Substitutions in a minibinder against an archaeal protein

The target was an archaeal dinitrogenase iron-molybdenum cofactor biosynthesis domain-containing protein.

Target sequence: MLPSFPFMRFAFATDDGIEFTKEHFGSAKYYLIYECDENKNFKFIEKVENCTGEEEKHGDEKKARNVMKFMEERNVKVFVGAAMGPNIVFIRKRFVPVISRIKRIEEAIEKIDVDEIEKEAEKPFGKERKIIYIKP

Starting minibinder: GEEEEDEDDEESVQLARRLNRFYYLYRYLRRHGLEDEIEALYADSRPDLEAFARVLGHEPDEENLASVRREFERIADDAAGSDSDEELARKIAA

All structures and effects on binding described here were computed by a prediction model, not measured in a laboratory.

1. E71->K/R74->Q came out far behind the starting design in the prediction. In the binder's third helix, E71 had formed a salt bridge with target R101, while R74 lay close to that same positive charge. Glutamine removed one potential repulsion, but lysine replaced an attraction with another repulsion, plausibly the costlier change. The variant could not be placed reliably on the target, and the start remained the parent sequence.

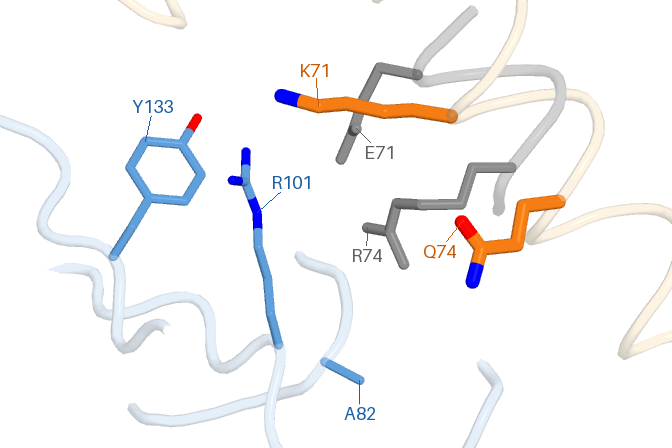
E71->K/R74->Q near target A82, R101 and Y133, with old side chains gray, new ones orange and target residues blue. These views use one predicted model apiece and draw its polar contacts as dashes; only those that persist from model to model count as bonds in the text.

2. A79->D/R90->W was a poorer predicted binder and was dropped. Binder A79, in the third helix, had only grazed target K22, and R90, in the fourth, had sat near the like-charged target K57. Both changes might look helpful on charge alone, but the modelled complex was too uncertain to explain the loss.

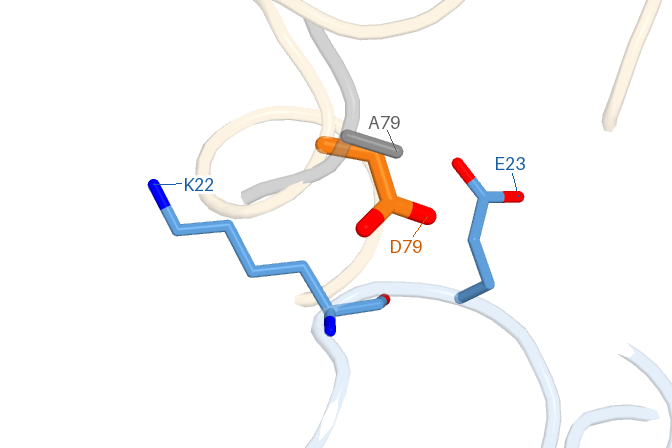
A79->D beside target K22 and E23.

3. Y23->E/V55->T had a large positive predicted effect and gave the new parent sequence. In the first helix, Y23 had rested against target H24; glutamate kept that contact and added a hydrogen bond. In the second helix, threonine retained V55's backbone hydrogen bond to target R92 but lost its packing against V89 and R92. Binder S12 also lost contact with target F90. The new bond to histidine was a plausible source of the gain, though neither substitution was tried alone.

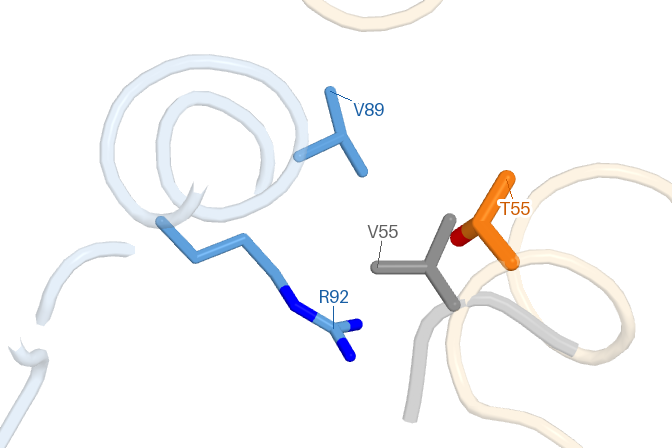
V55->T beside target V89 and R92.

4. F52->R/E71->A was far inferior to the parent sequence by the score, with no dependable binding arrangement. F52, in the second helix, had lain on the hydrophobic patch of target P86, I88 and V89, a poor setting for a charged arginine. Alanine, meanwhile, could not sustain E71's salt bridge to target R101. Either change could have been responsible.

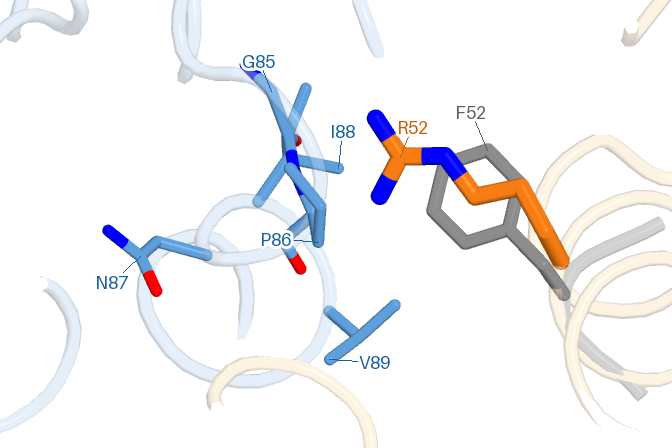
F52->R, laid onto the parent sequence's pose, with target G85, P86, N87, I88 and V89.

5. D9->L/R27->H left the prediction essentially unchanged, so the parent sequence stayed. The first helix gave up two salt bridges, from D9 to target K93 and from R27 to target E23. Leucine merely brushed target F90 and K93, and histidine found no lasting partner. However, binder D8 took over the bridge to K93, suggesting that a neighboring acid could cover part of the loss.

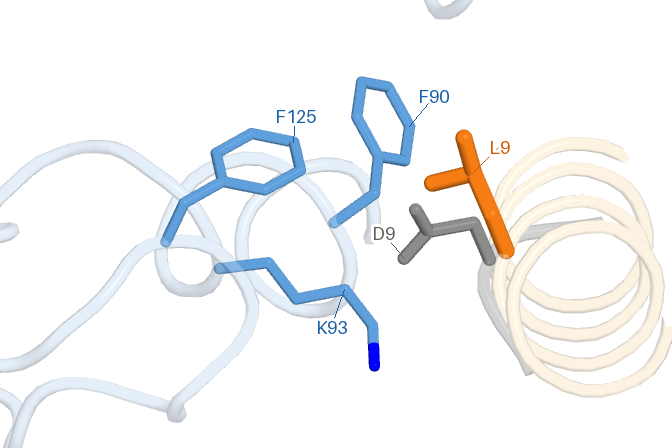
D9->L near target F90, K93 and F125.

6. V13->I/E71->K came out far behind in the prediction. V13, in the first helix, had packed against target R65 and F90, whereas the larger isoleucine only skimmed these and E61. K71 had no stable target contact to replace the salt bridge with R101. Both positions lost contacts, so the blame could not be divided.

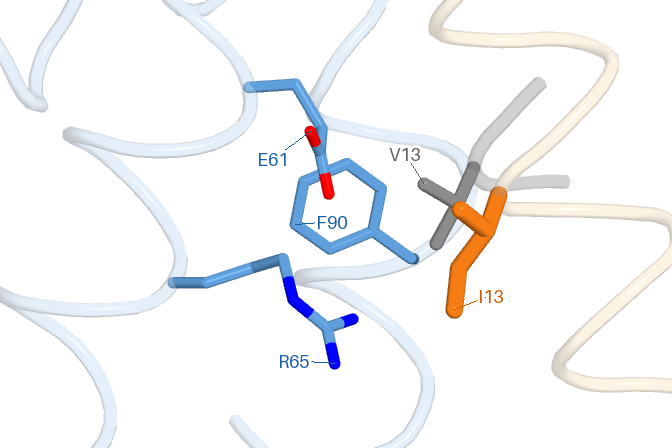
V13->I near target E61, R65 and F90.

7. D8->W/L56->Q was a much poorer predicted binder. Both original residues had been marginal, with D8 of the first helix just reaching target K93 and L56 of the second just reaching R92 and I131. The variant had no trustworthy placement, and those faint contacts did not explain so large a drop.

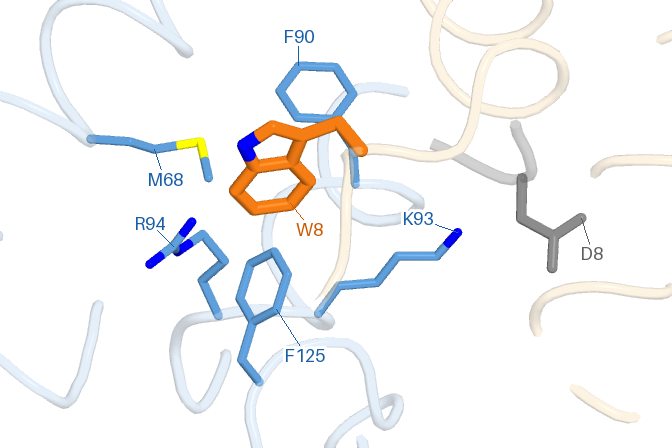
D8->W, laid onto the parent sequence's pose, with target M68, F90, K93, R94 and F125.

8. F52->W/R90->K had a strongly negative predicted effect, and the model could not settle on a complex. Binder R90 had made no consistent target contact in the parent sequence, and lysine preserved its charge. Suspicion therefore fell on tryptophan, which may have been too bulky for the place F52 occupied against target P86, I88 and V89, although it was not tested separately.

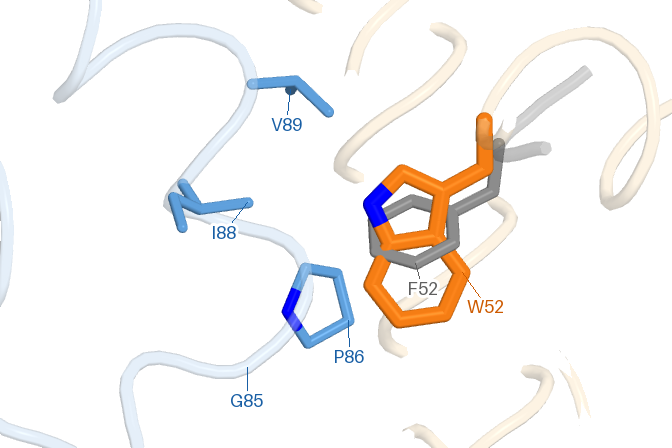
F52->W against target G85, P86, I88 and V89.

9. E71->R was far inferior by the score. Arginine exchanged the salt bridge with target R101 for a hydrogen bond to target Y133, and the binder shifted. Its Y24 gained a hydrogen bond to the backbone of target D60, but V13 lost contact with target F90, N20 stopped packing against D60, and D83 moved away from target E23. This lone substitution supported a need for an acid opposite R101, consistent with the earlier lysine and alanine variants.

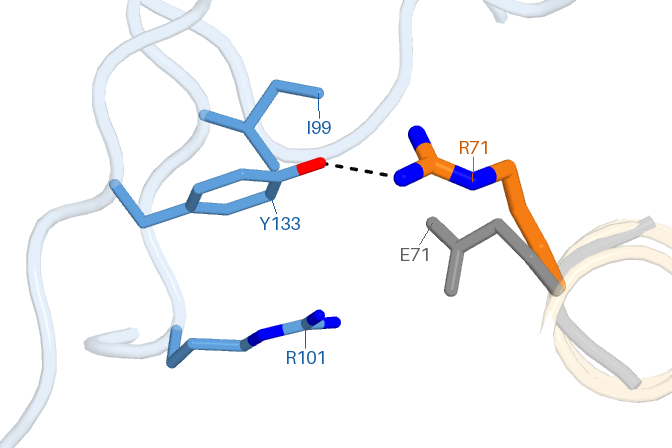
E71->R near target I99, R101 and Y133.

10. V13->T/R70->E came out ahead in the prediction and became the parent sequence. Threonine, similar to valine in size but carrying a hydroxyl, traded packing against target R65 and F90 for a hydrogen bond to R65. Position 70, in the third helix, had no regular target contact before or after. The hydrogen bond offered the more direct explanation, but the charge reversal could have helped from a distance.

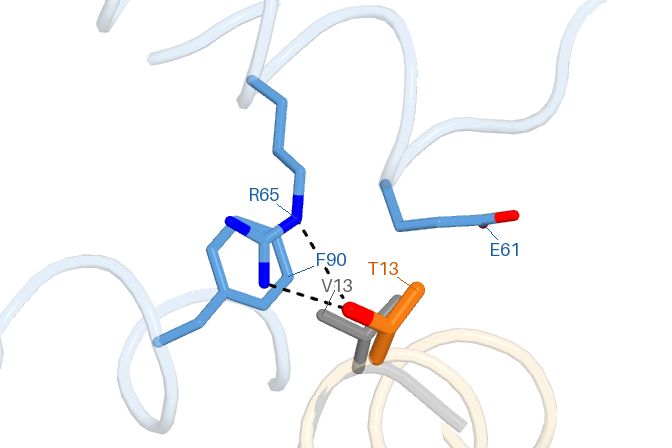
V13->T near target E61, R65 and F90.

11. A16->L/I75->P was a far poorer predicted binder, without a credible position on the target. A16, in the first helix, had fitted against target P86 and F90, where leucine may have lacked room. I75 had contacted target A83 from the third helix, which proline could have distorted because it cannot donate a backbone hydrogen bond.

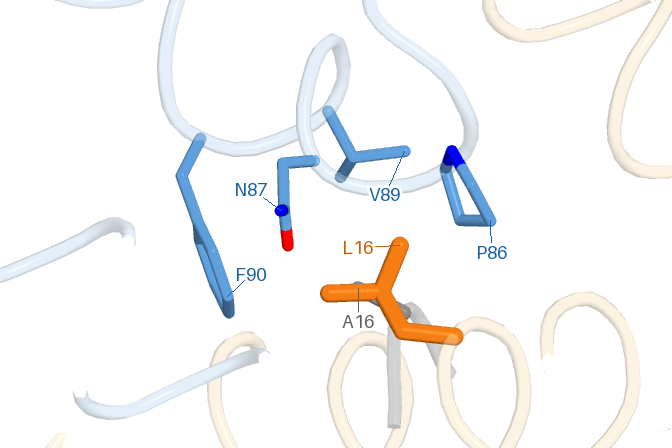
A16->L near target P86, N87, V89 and F90.

12. N20->F had a large negative predicted effect. This first-helix asparagine had packed against target D60 and P86 and hydrogen-bonded to N87. Phenylalanine touched all three plus target H24, but could not make the hydrogen bond. Binder R27 also lost its salt bridge to target E23, and F52 lost contact with P86. The ring apparently disturbed the surrounding fit, so touching more residues was no advantage.

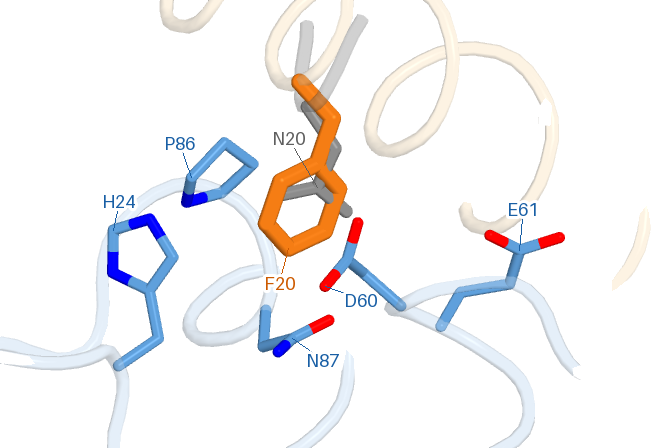
N20->F among target H24, D60, E61, P86 and N87.

13. L19->I/L56->D fell far behind in the prediction, and its placement was unreliable. L19, in the first helix, had leaned on target P86, while L56 had lightly touched I88, R92 and I131. Isoleucine branches closer to the backbone and may have fitted less well, and aspartate may have been unsuited to the two target isoleucines despite the nearby arginine.

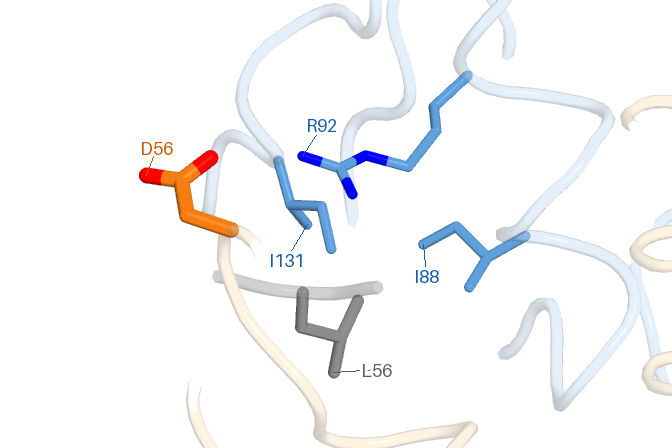
L56->D, laid onto the parent sequence's pose, with target I88, R92 and I131.

14. D83->L was superior by the score and was carried forward as the parent sequence. In a binder loop, aspartate had sat near the similarly negative target E23; leucine packed against that residue instead. Elsewhere, binder T13 gained contact with target E61, A79 with target K22, and K91 formed a salt bridge with target D60. Relieving the repulsion probably let the binder settle more closely.

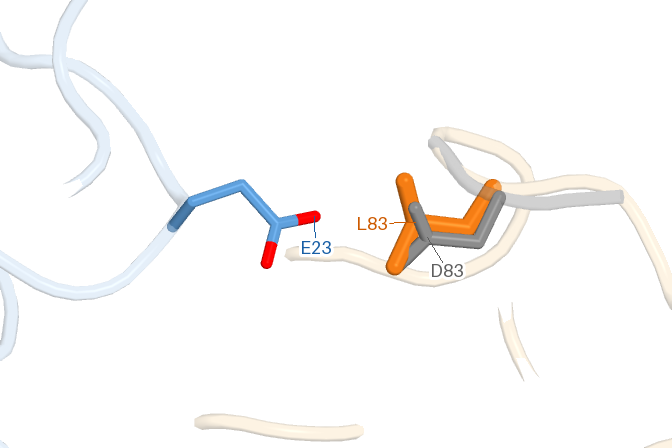
D83->L beside target E23.

15. R17->K/L19->F was a much poorer predicted binder. In the first helix, lysine preserved R17's packing against target E61 but lost the salt bridge, perhaps because it lacks arginine's reach and broad charged tip. Phenylalanine contacted target P86 as leucine had, and binder N20 gained a hydrogen bond to target H24. The missing bridge was the visible loss, though a poor fit of the ring remained possible.

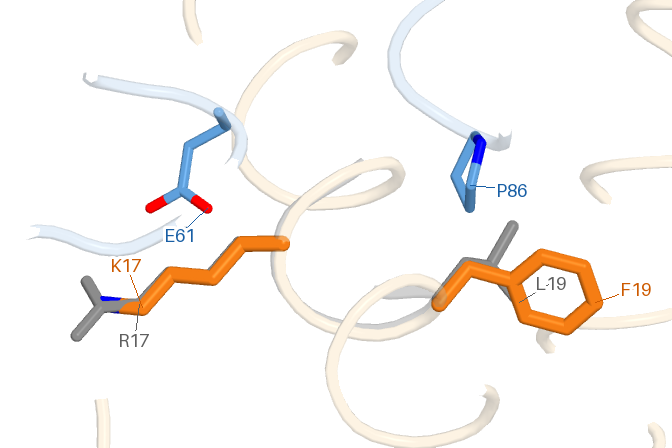
R17->K/L19->F with target E61 and P86.

16. L56->W had a negative predicted effect and was not kept. Tryptophan packed against target I88 and I131, which leucine had only grazed along with R92. The contacts did not account for the decline, but the result showed that added hydrophobic packing did not guarantee a better prediction.

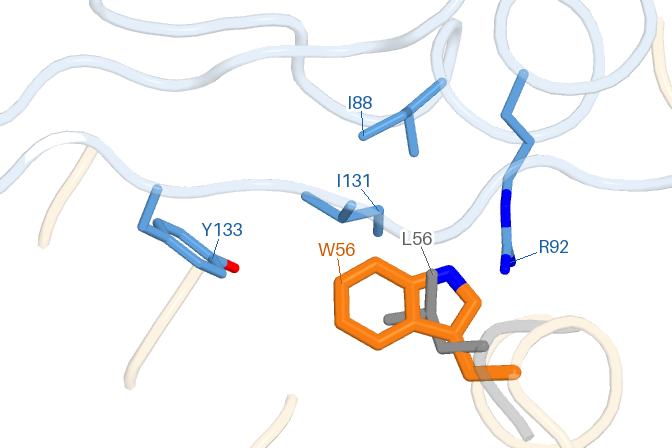
L56->W near target I88, R92, I131 and Y133.

17. A16->H/L56->I was far inferior by the score and yielded no convincing complex. Histidine, like leucine earlier, may have crowded the spot where A16 met target P86 and F90. Isoleucine looked a milder change to L56's light contacts with target I88, R92 and I131, but its share could not be separated.

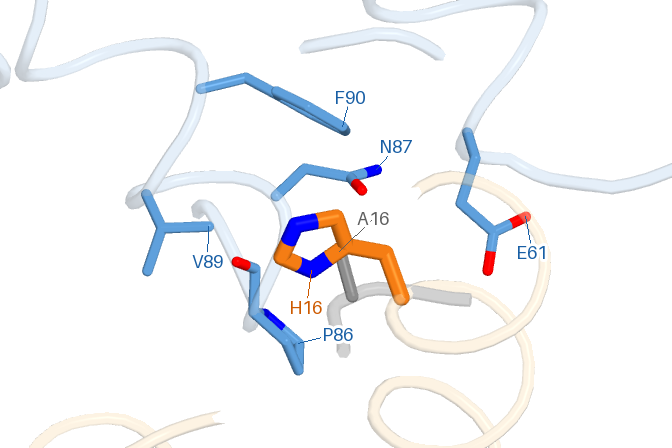
A16->H near target E61, P86, N87, V89 and F90.

The best design came from trial 14 and carried V13->T/Y23->E/V55->T/R70->E/D83->L. It came out far ahead of the start in the prediction, with a confidently modelled interface.

Final minibinder: GEEEEDEDDEESTQLARRLNRFEYLYRYLRRHGLEDEIEALYADSRPDLEAFARTLGHEPDEENLASVREEFERIADDAAGSLSDEELARKIAA

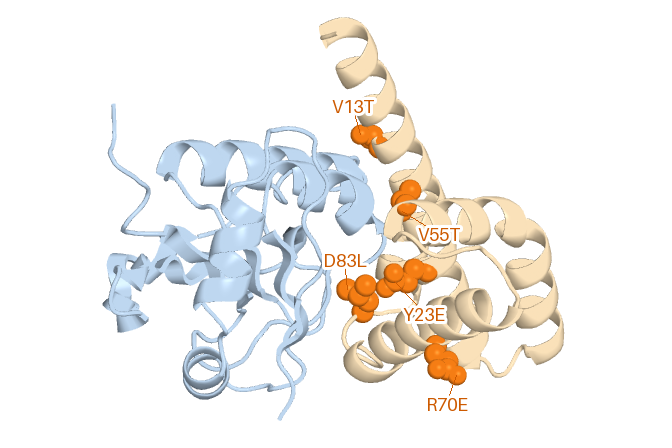
The final complex, with the target pale blue, the binder pale orange and the side chains that differ from the start as orange spheres.

For this target, the predictions favored a close hydrophobic fit around its P86, I88, V89 and F90, supplied by binder A16, L19, F52 and F72. A small residue at 16, leucine at 19 and phenylalanine at 52 appeared best left alone, although their replacements were only tried alongside other substitutions.

Around that patch, the predictions favored matched polar partners: an acid at binder 71 for target R101, asparagine at 20 for N87, and probably arginine at 17 for E61. Glutamate at 23 for target H24 and threonine at 13 for R65 each arrived in a successful pair. At binder 83, neutral leucine was preferred to an acid facing target E23. The salt bridges from binder 9 and 27 seemed more dispensable.

The clearest things to avoid, each predicted from a single substitution, were arginine at binder 71, a phenylalanine ring at 20 and, less severely, tryptophan at 56.